Shaping a minibinder against a Pseudomonas phosphoribosyltransferase-like protein

Our target, from a Pseudomonas phosphoribosyltransferase-like protein, has this sequence: GQNNIILVDDFIGSGQTVLGRIKTIKAQFDGSNITDYTIRVKALSSTQAGLDNLIASGVHVTAQKIIKKGIDDFYDAPTAAEHRARMLAIESLLSPRYISGGEEREMPSLGYNGAQAVYCRENANTPNSVFPVFWWPFKADGAERKVVLVRAMGDA

We start from this 68-residue minibinder: MKFFKLSKKESKDFVFVIKLKKENIEELSDKEFFKKFFKLKKEGKFKYKTLKDYLGNGGIFIISLFNR

Co-folded model of the target and the binder:
């Protein structure tokens, strides 16, 4: 019988984690000389860019909800530009980089790859596609700040 | 019924696997699929497995990326 794999995820940001898992699964099947398998992805939510990236990569993927860009998808171009400028001004109050465990991480302006995501799920890690104002833990002077959403900064 | 695991490090990052018979899943809408998925998750049906002994036996394998 055919092996049918369904990958299930809560939020697809860029799609790279999903692609990495697919690569690992294929390597195990191909390494065992098993070619009769399928891989599908079902997600609760996805950015449009992440969905498009997976589709362009040949992945069979569906998402229950598309997470729109919190600024660009809700305002006309002049208003969106003004709101982005306000968000960038807020981001200038945050540290531009964070070092933990010897690894330097750059604050992802407007969310990773500019995703502008507003997303959370109870008891879930916050994706880096979310506006960093909600989860980035340090101010420009290095002081810790209280955040609305929690992301495990040491797990990456 | 068999379960398998991708790797030890990835298991801390959420990898839960369950093998299901095709007739239990194939005709579900995505909405119905997620309802069943969350029911199975709540019931503790997702377990770690080694993959190598079960390749080629057929069926549906759910791999969850939740909680990463």
């Amino acid at each position: 019988g055919q092996n049918n794999i369904i990958l299930v995820d809560d939020f697809i940001g860029s799609g790279q984690t999903v692609l990495g898992r697919i690569k690992t699964i294929k390597a195990q099947f191909d390494g065992s000389n098993i070619t009769d398998y399928t891989i599908r992805v079902k997600a609760l939510s996805s950015t449009q860019a992440g969905l498009d990236n997976l589709i362009a990569s040949g992945v069979h993927v569906t998402a229950q909800k598309i997470i729109k860009k919190g600024i660009d998808d809700f305002y006309d171009a002049p208003t969106a530009a003004e709101h982005r400028a306000r968000m960038l001004a807020i981001e200038s109050l945050l540290s531009p980089r964070y070092i933990s465990g010897g690894e330097e991480r750059e604050m992802p302006s407007l969310g990773y790859n500019g995703a502008q995501a507003v997303y959370c799920r109870e008891n879930a890690n916050t994706p880096n596609s979310v506006f960093p104002v909600f989860w980035w833990p340090f101010k420009a002077d290095g002081a810790e700040r209280k955040v609305v959403l929690v992301r495990a900064m040491g797990d990456a | 019924m068999k379960f398998f695991k991708l790797s030890k490090k990835e298991s801390k990052d959420f990898v839960f696997v369950i093998k299901l018979k095709k007739e239990n899943i194939e005709e579900l809408s995505d909405k119905e699929f997620f309802k069943k998925f969350f029911k199975l998750k709540k019931e503790g049906k997702f377990k770690y497995k080694t993959l190598k002994d079960y390749l080629g036996n057929g069926g549906i394998f759910i791999i969850s990326l939740f909680n990463r």

The site centers on an exposed target strand, Asn3 to Asp9, which pairs with the binder's third strand through backbone hydrogen bonds. On one side, the binder's second helix covers the target's Val8, Lys42 and Leu44. On the other lies a target helix bearing Arg21, Ile25 and Gln28.

All the structures here, and every verdict on binding, come from computation rather than measurement. Each variant is compared with the template, the best design so far.

We begin with F34R. The binder's Phe34, in the second helix, rests against the target's Val8, Lys42, Ala43, Leu44 and Gln64. Modeling suggests that, with this substitution, the binder loses much of its affinity. No reliable complex emerges, probably because a charged side chain suits this largely nonpolar patch poorly, especially beside a lysine.

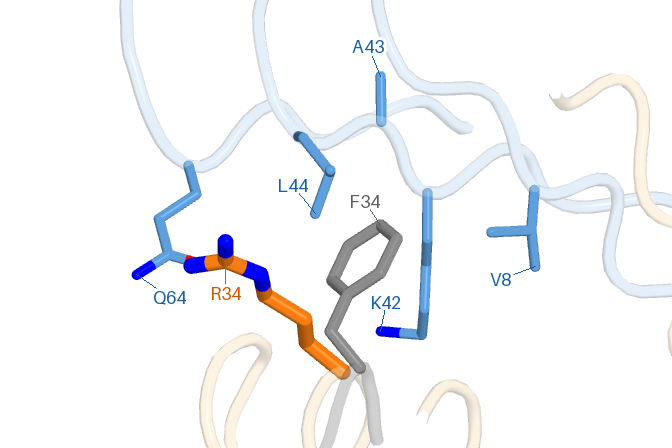
F34R beside the target's Val8, Lys42 and Leu44, with the old side chain gray, the new one orange and target residues blue. Only one of the repeated predictions is pictured each time, with dashes for its possible hydrogen bonds; the discussion ignores those that don't recur across predictions.

Next come E26S and I60V. The binder's Glu26, in a loop, grazes the target's Arg40, while Ile60, in the third strand, leans on the target's Ile6. From what the model says, the pair likely has little effect on binding, so the template stays. Ser26 makes no lasting contact, and Val60 still reaches Ile6, apparently doing the same job with one less carbon.

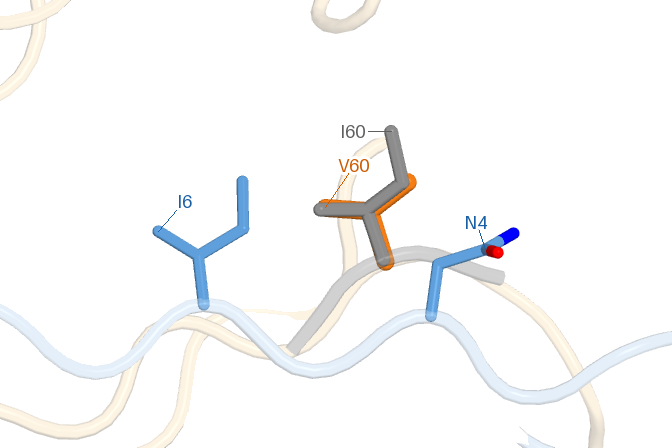
I60V beside the target's Asn4 and Ile6.

Now take F33Y with L65F. The binder's helical Phe33 covers the target's Ile6, Val8 and Lys42. Leu65, just past the third strand, bonds to the target's Val8 backbone and touches Asp9 and Arg21. For this variant, predicted binding is far lower. The model cannot place the binder with confidence; a buried hydroxyl or an oversized ring could be responsible.

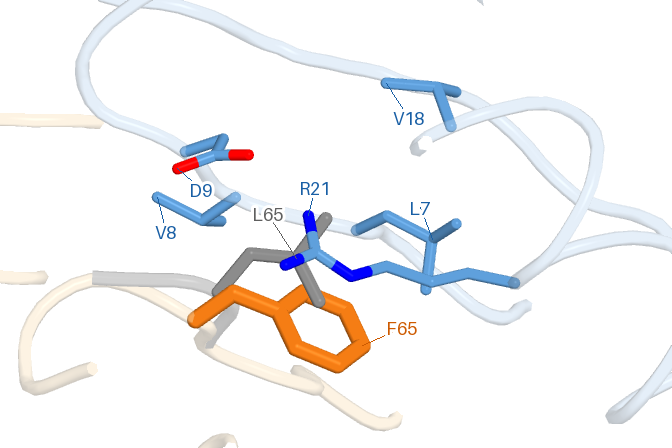
L65F among the target's Leu7, Val8, Asp9 and Arg21.

Another variant combines K36L, I60V and F66M. The binder's helical Lys36 has no stable target contact, Ile60 meets the target's Ile6, and the loop residue Phe66 lies against the target's Val8, Asp9, Asp10, Leu44 and Arg121. When these substitutions are introduced, modeled binding improves, and all three enter the template. Leu36 stays off the target, Val60 keeps Ile6, and Met66 keeps Asp9, Asp10 and Leu44. The binder's Met1 and Phe3 also reach the target's C-terminal region. Flexible methionine may settle more easily than a ring, but no single substitution can be credited.

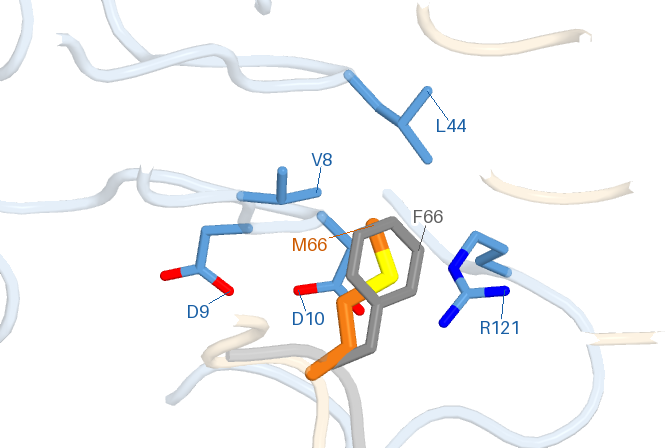
F66M near the target's Asp9, Asp10, Leu44 and Arg121.

We turn to three loop substitutions, L55Q, N57R and L65G. The binder's Leu55 sits on the target's Gln28 and Phe29, Asn57 brushes the target's Asn3, and Leu65 touches Val8, Asp9 and Arg21. Our calculations indicate that the combination disfavors complex formation. The binder shifts and loses its N-terminal contacts. Gln55 only skims the target's Ile34, Arg57 still brushes Asn3, and Gly65 keeps just the backbone bond. Losing the leucines' packing is a plausible cause.

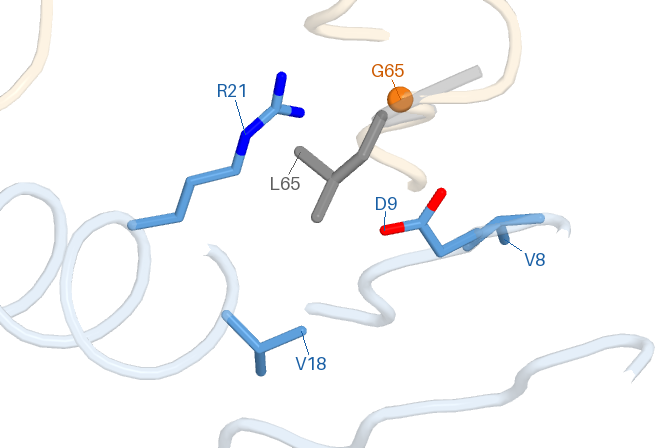
L65G beside the target's Val8, Asp9 and Arg21.

G56H changes a loop glycine that lightly touches the target's Asn3 and Ile34. The binder is predicted to bind about as well as before, and we keep the template. His56 finds no steady partner. Some N-terminal contacts disappear too, which suggests they contribute little.

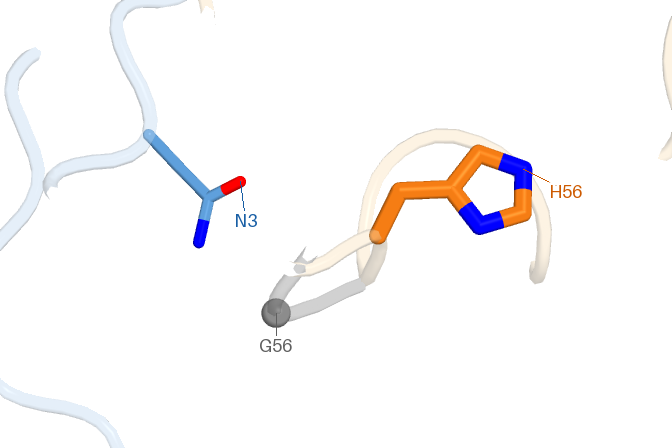
G56H near the target's Asn3, with the old binder superimposed on the new pose.

Consider I25Q, D30L and G59T. The binder's loop residue Ile25 grazes the target's Ile6. Asp30, in the second helix, forms a salt bridge with the target's Lys42 and a hydrogen bond with Thr62, and Gly59 pairs with the target backbone at Gln2 and Asn4. Modeling suggests a large loss of affinity, with no dependable pose. Leucine cannot replace aspartate's polar bonds, and threonine may crowd the start of the strand, though we cannot separate the effects.

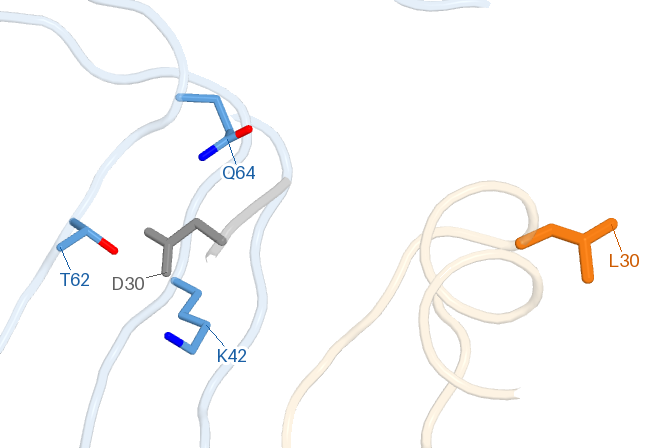
D30L near the target's Lys42, Thr62 and Gln64, with the variant superimposed on the earlier design's pose.

Then we have F34Y, F61V and S64F. The binder's Phe34 occupies the patch around the target's Leu44. In the third strand, Phe61 bonds to the target's Asn4 and Ile6 backbone and rests on Ile5, while Ser64 just reaches Val8. The model says this set likely diminishes binding greatly. Tyr34 hydrogen-bonds to the backbone of Lys42 and Ala43 but loses Val8, and the binder's Met66 leaves Leu44. Val61 keeps its partners, and Phe64 now presses on Val8. The added bulk may disturb the fit; new contacts alone evidently guarantee nothing.

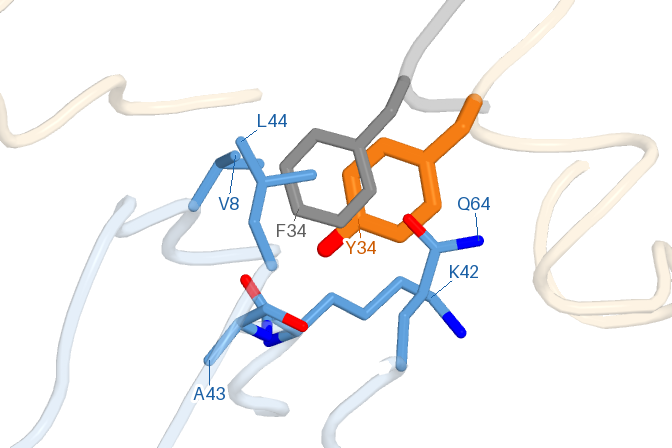
F34Y among the target's Val8, Lys42, Ala43 and Leu44.

F33W comes paired with G58H. The binder's Phe33 covers the target's Ile6, Val8 and Lys42, and the loop residue Gly58 skims the target's Gln2 and Asn3. For this pair, computed binding is lower. Trp33 keeps the same partners, His58 rests on Gln2, and the N-terminal contacts vanish. The contacts do not clearly explain the decline.

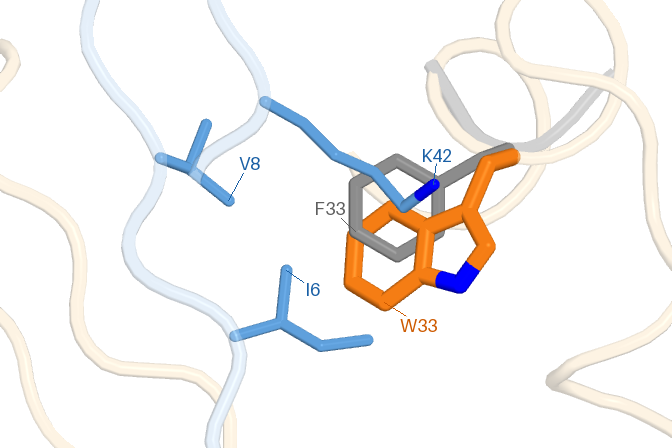
F33W against the target's Ile6, Val8 and Lys42.

Now come F61P, I63A and L65K. The binder's Phe61, Ile63 and Leu65 pair with the target backbone from Asn4 to Val8, and their side chains meet Ile5, Leu7, Asp9 and Arg21. When these substitutions are introduced, predicted binding weakens sharply. The binder adopts a different pose, with all three positions disengaged. Proline lacks a backbone hydrogen to donate, and alanine and lysine offer poorer nonpolar packing, so the strand pairing probably fails.

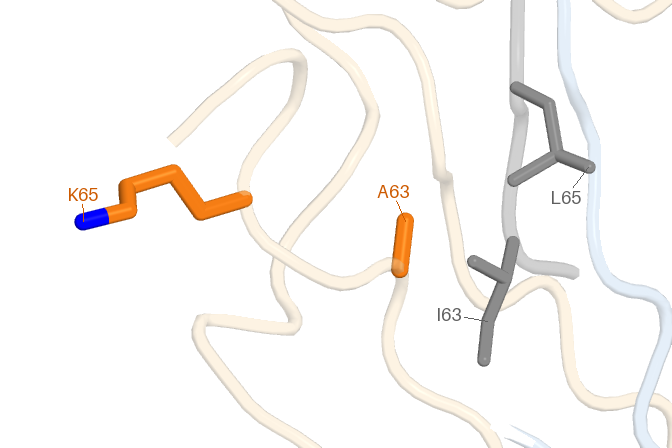
I63A and L65K, with the old binder superimposed on the new pose and no target residue near enough to draw.

Next are F33D and I63V. The binder's Phe33 lies over the target's Ile6 and Val8, while Ile63 bonds to their backbone and touches Ile5 and Leu7. Our calculations indicate that the pair strongly disfavors complex formation, and no convincing pose is found. Putting a charge against nonpolar residues seems the likelier problem, although valine's shorter reach may contribute.

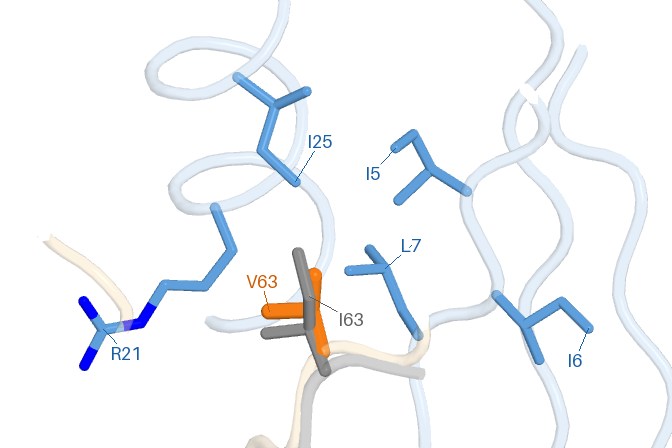
I63V beside the target's Ile5, Leu7 and Ile25.

F14Y and E26A alter two binder loop residues, neither in steady contact with the target. Together they are predicted to make the binder bind better, and both join the template. The new residues make no lasting contact either, and some N-terminal packing is lost. The contacts leave this gain unexplained; an effect on the binder's own fold is possible.

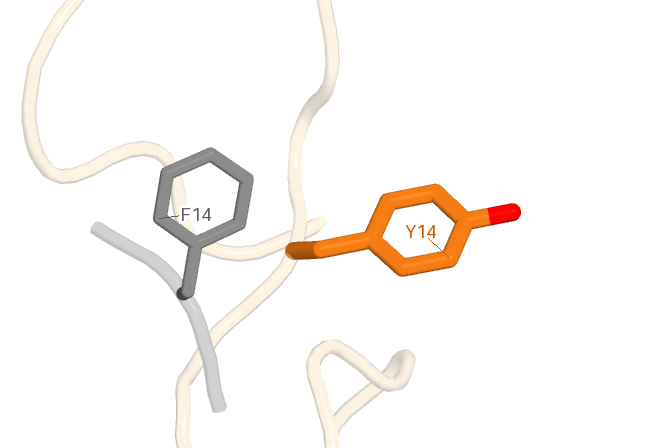
F14Y, with the old binder superimposed on the new pose and no target residue near enough to draw.

We move to I62H and R68S. The binder's Ile62, in the third strand, lightly touches the target's Ile6 and Val8, and the terminal Arg68 grazes the target's Asn125. Modeling suggests that the binder loses a great deal of affinity. It shifts, His62 only brushes the target's Asn3, Ser68 has no steady contact, and the backbone bonds from Gly58 and Gly59 are lost. Ile62 may help hold the strand in position, though it was not changed alone.

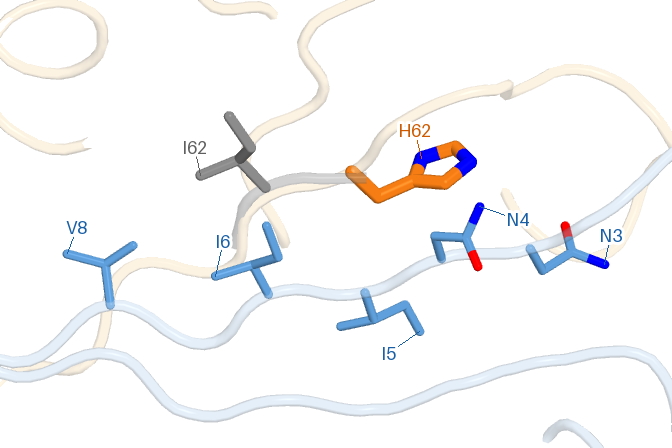
I62H beside the target's Asn3, Ile6 and Val8.

F4E replaces a residue near the binder's N-terminus that has no regular target contact. According to the model, it likely diminishes binding. Glu4 also stays off the target, so contacts offer no explanation; perhaps the ring supports the binder's own structure.

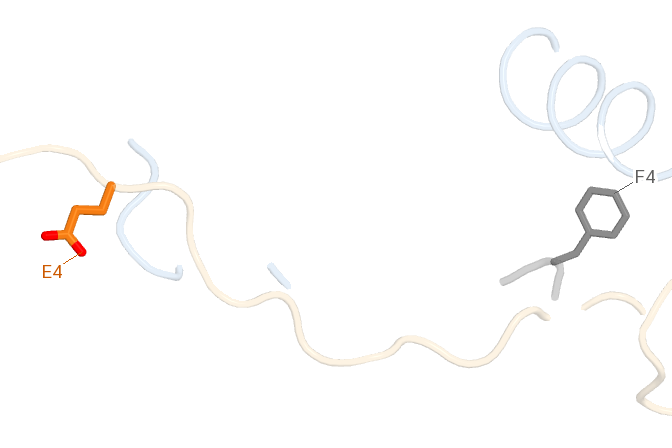
F4E, with the old binder superimposed on the new pose and no target residue near enough to draw.

F34L returns to the binder ring that spans the target's Val8, Lys42, Ala43, Leu44 and Gln64. For this substitution, predicted binding is much lower. Leu34 retains only Gln64, and the neighboring Phe33 loses Val8, although Leu65 gains the target's Leu7. Being nonpolar is apparently not enough here without the ring's size and shape.

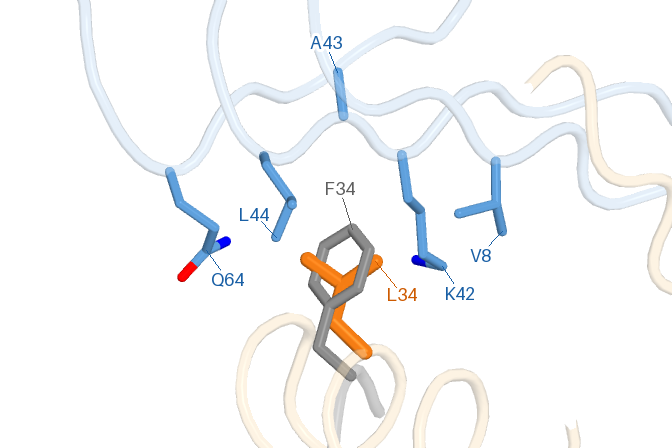
F34L near the target's Val8, Leu44 and Gln64.

V15F changes a residue in the binder's first strand that just grazes the target's Arg21. When it is introduced, modeled binding improves, and the variant becomes the template. Phe15 lies against Arg21, Thr24 and Ile25 on the target helix. New hydrogen bonds link the binder's Asp13, Tyr14 and Asp30 to the target's Gln28, Arg21 and Gln64, respectively. The larger ring probably fills space that valine could not reach.

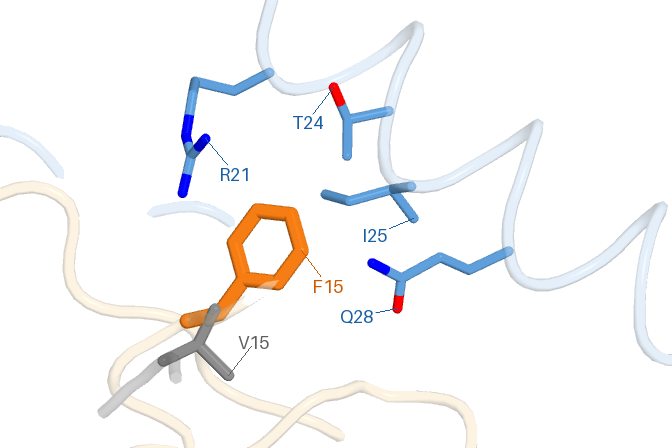
V15F against the target's Arg21, Thr24, Ile25 and Gln28.

The best design overall carries F14Y, V15F, E26A, K36L, I60V and F66M. It has a confidently modeled interface and is predicted to bind far better than the starting design.

Its sequence is: MKFFKLSKKESKDYFFVIKLKKENIAELSDKEFFKLFFKLKKEGKFKYKTLKDYLGNGGVFIISLMNR

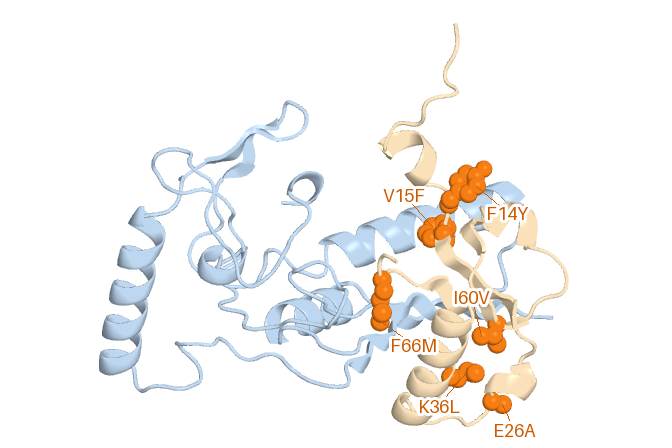
The final complex, with the target pale blue, the binder pale orange and side chains that differ from the start as orange spheres.

So what does this target want? The predictions favor an unbroken binder strand from Gly59 to Leu65, paired with the target's exposed backbone, with nonpolar side chains at 61, 62, 63 and 65. In the binder's second helix, they favor phenylalanine at 34, where both single substitutions fare badly, and probably at 33, along with Asp30 facing the target's Lys42. Against the target helix, they favor an aromatic ring at binder position 15 and probably leucine at 55. Valine at 60 and methionine at 66 are accommodated.

The predictions argue against charges on the nonpolar patch, proline in the pairing strand, and stripping away the side chains that pack around it, although much of that evidence comes from combined substitutions. They also counsel care away from the interface, since the binder's Phe4 seems to matter without steadily touching the target.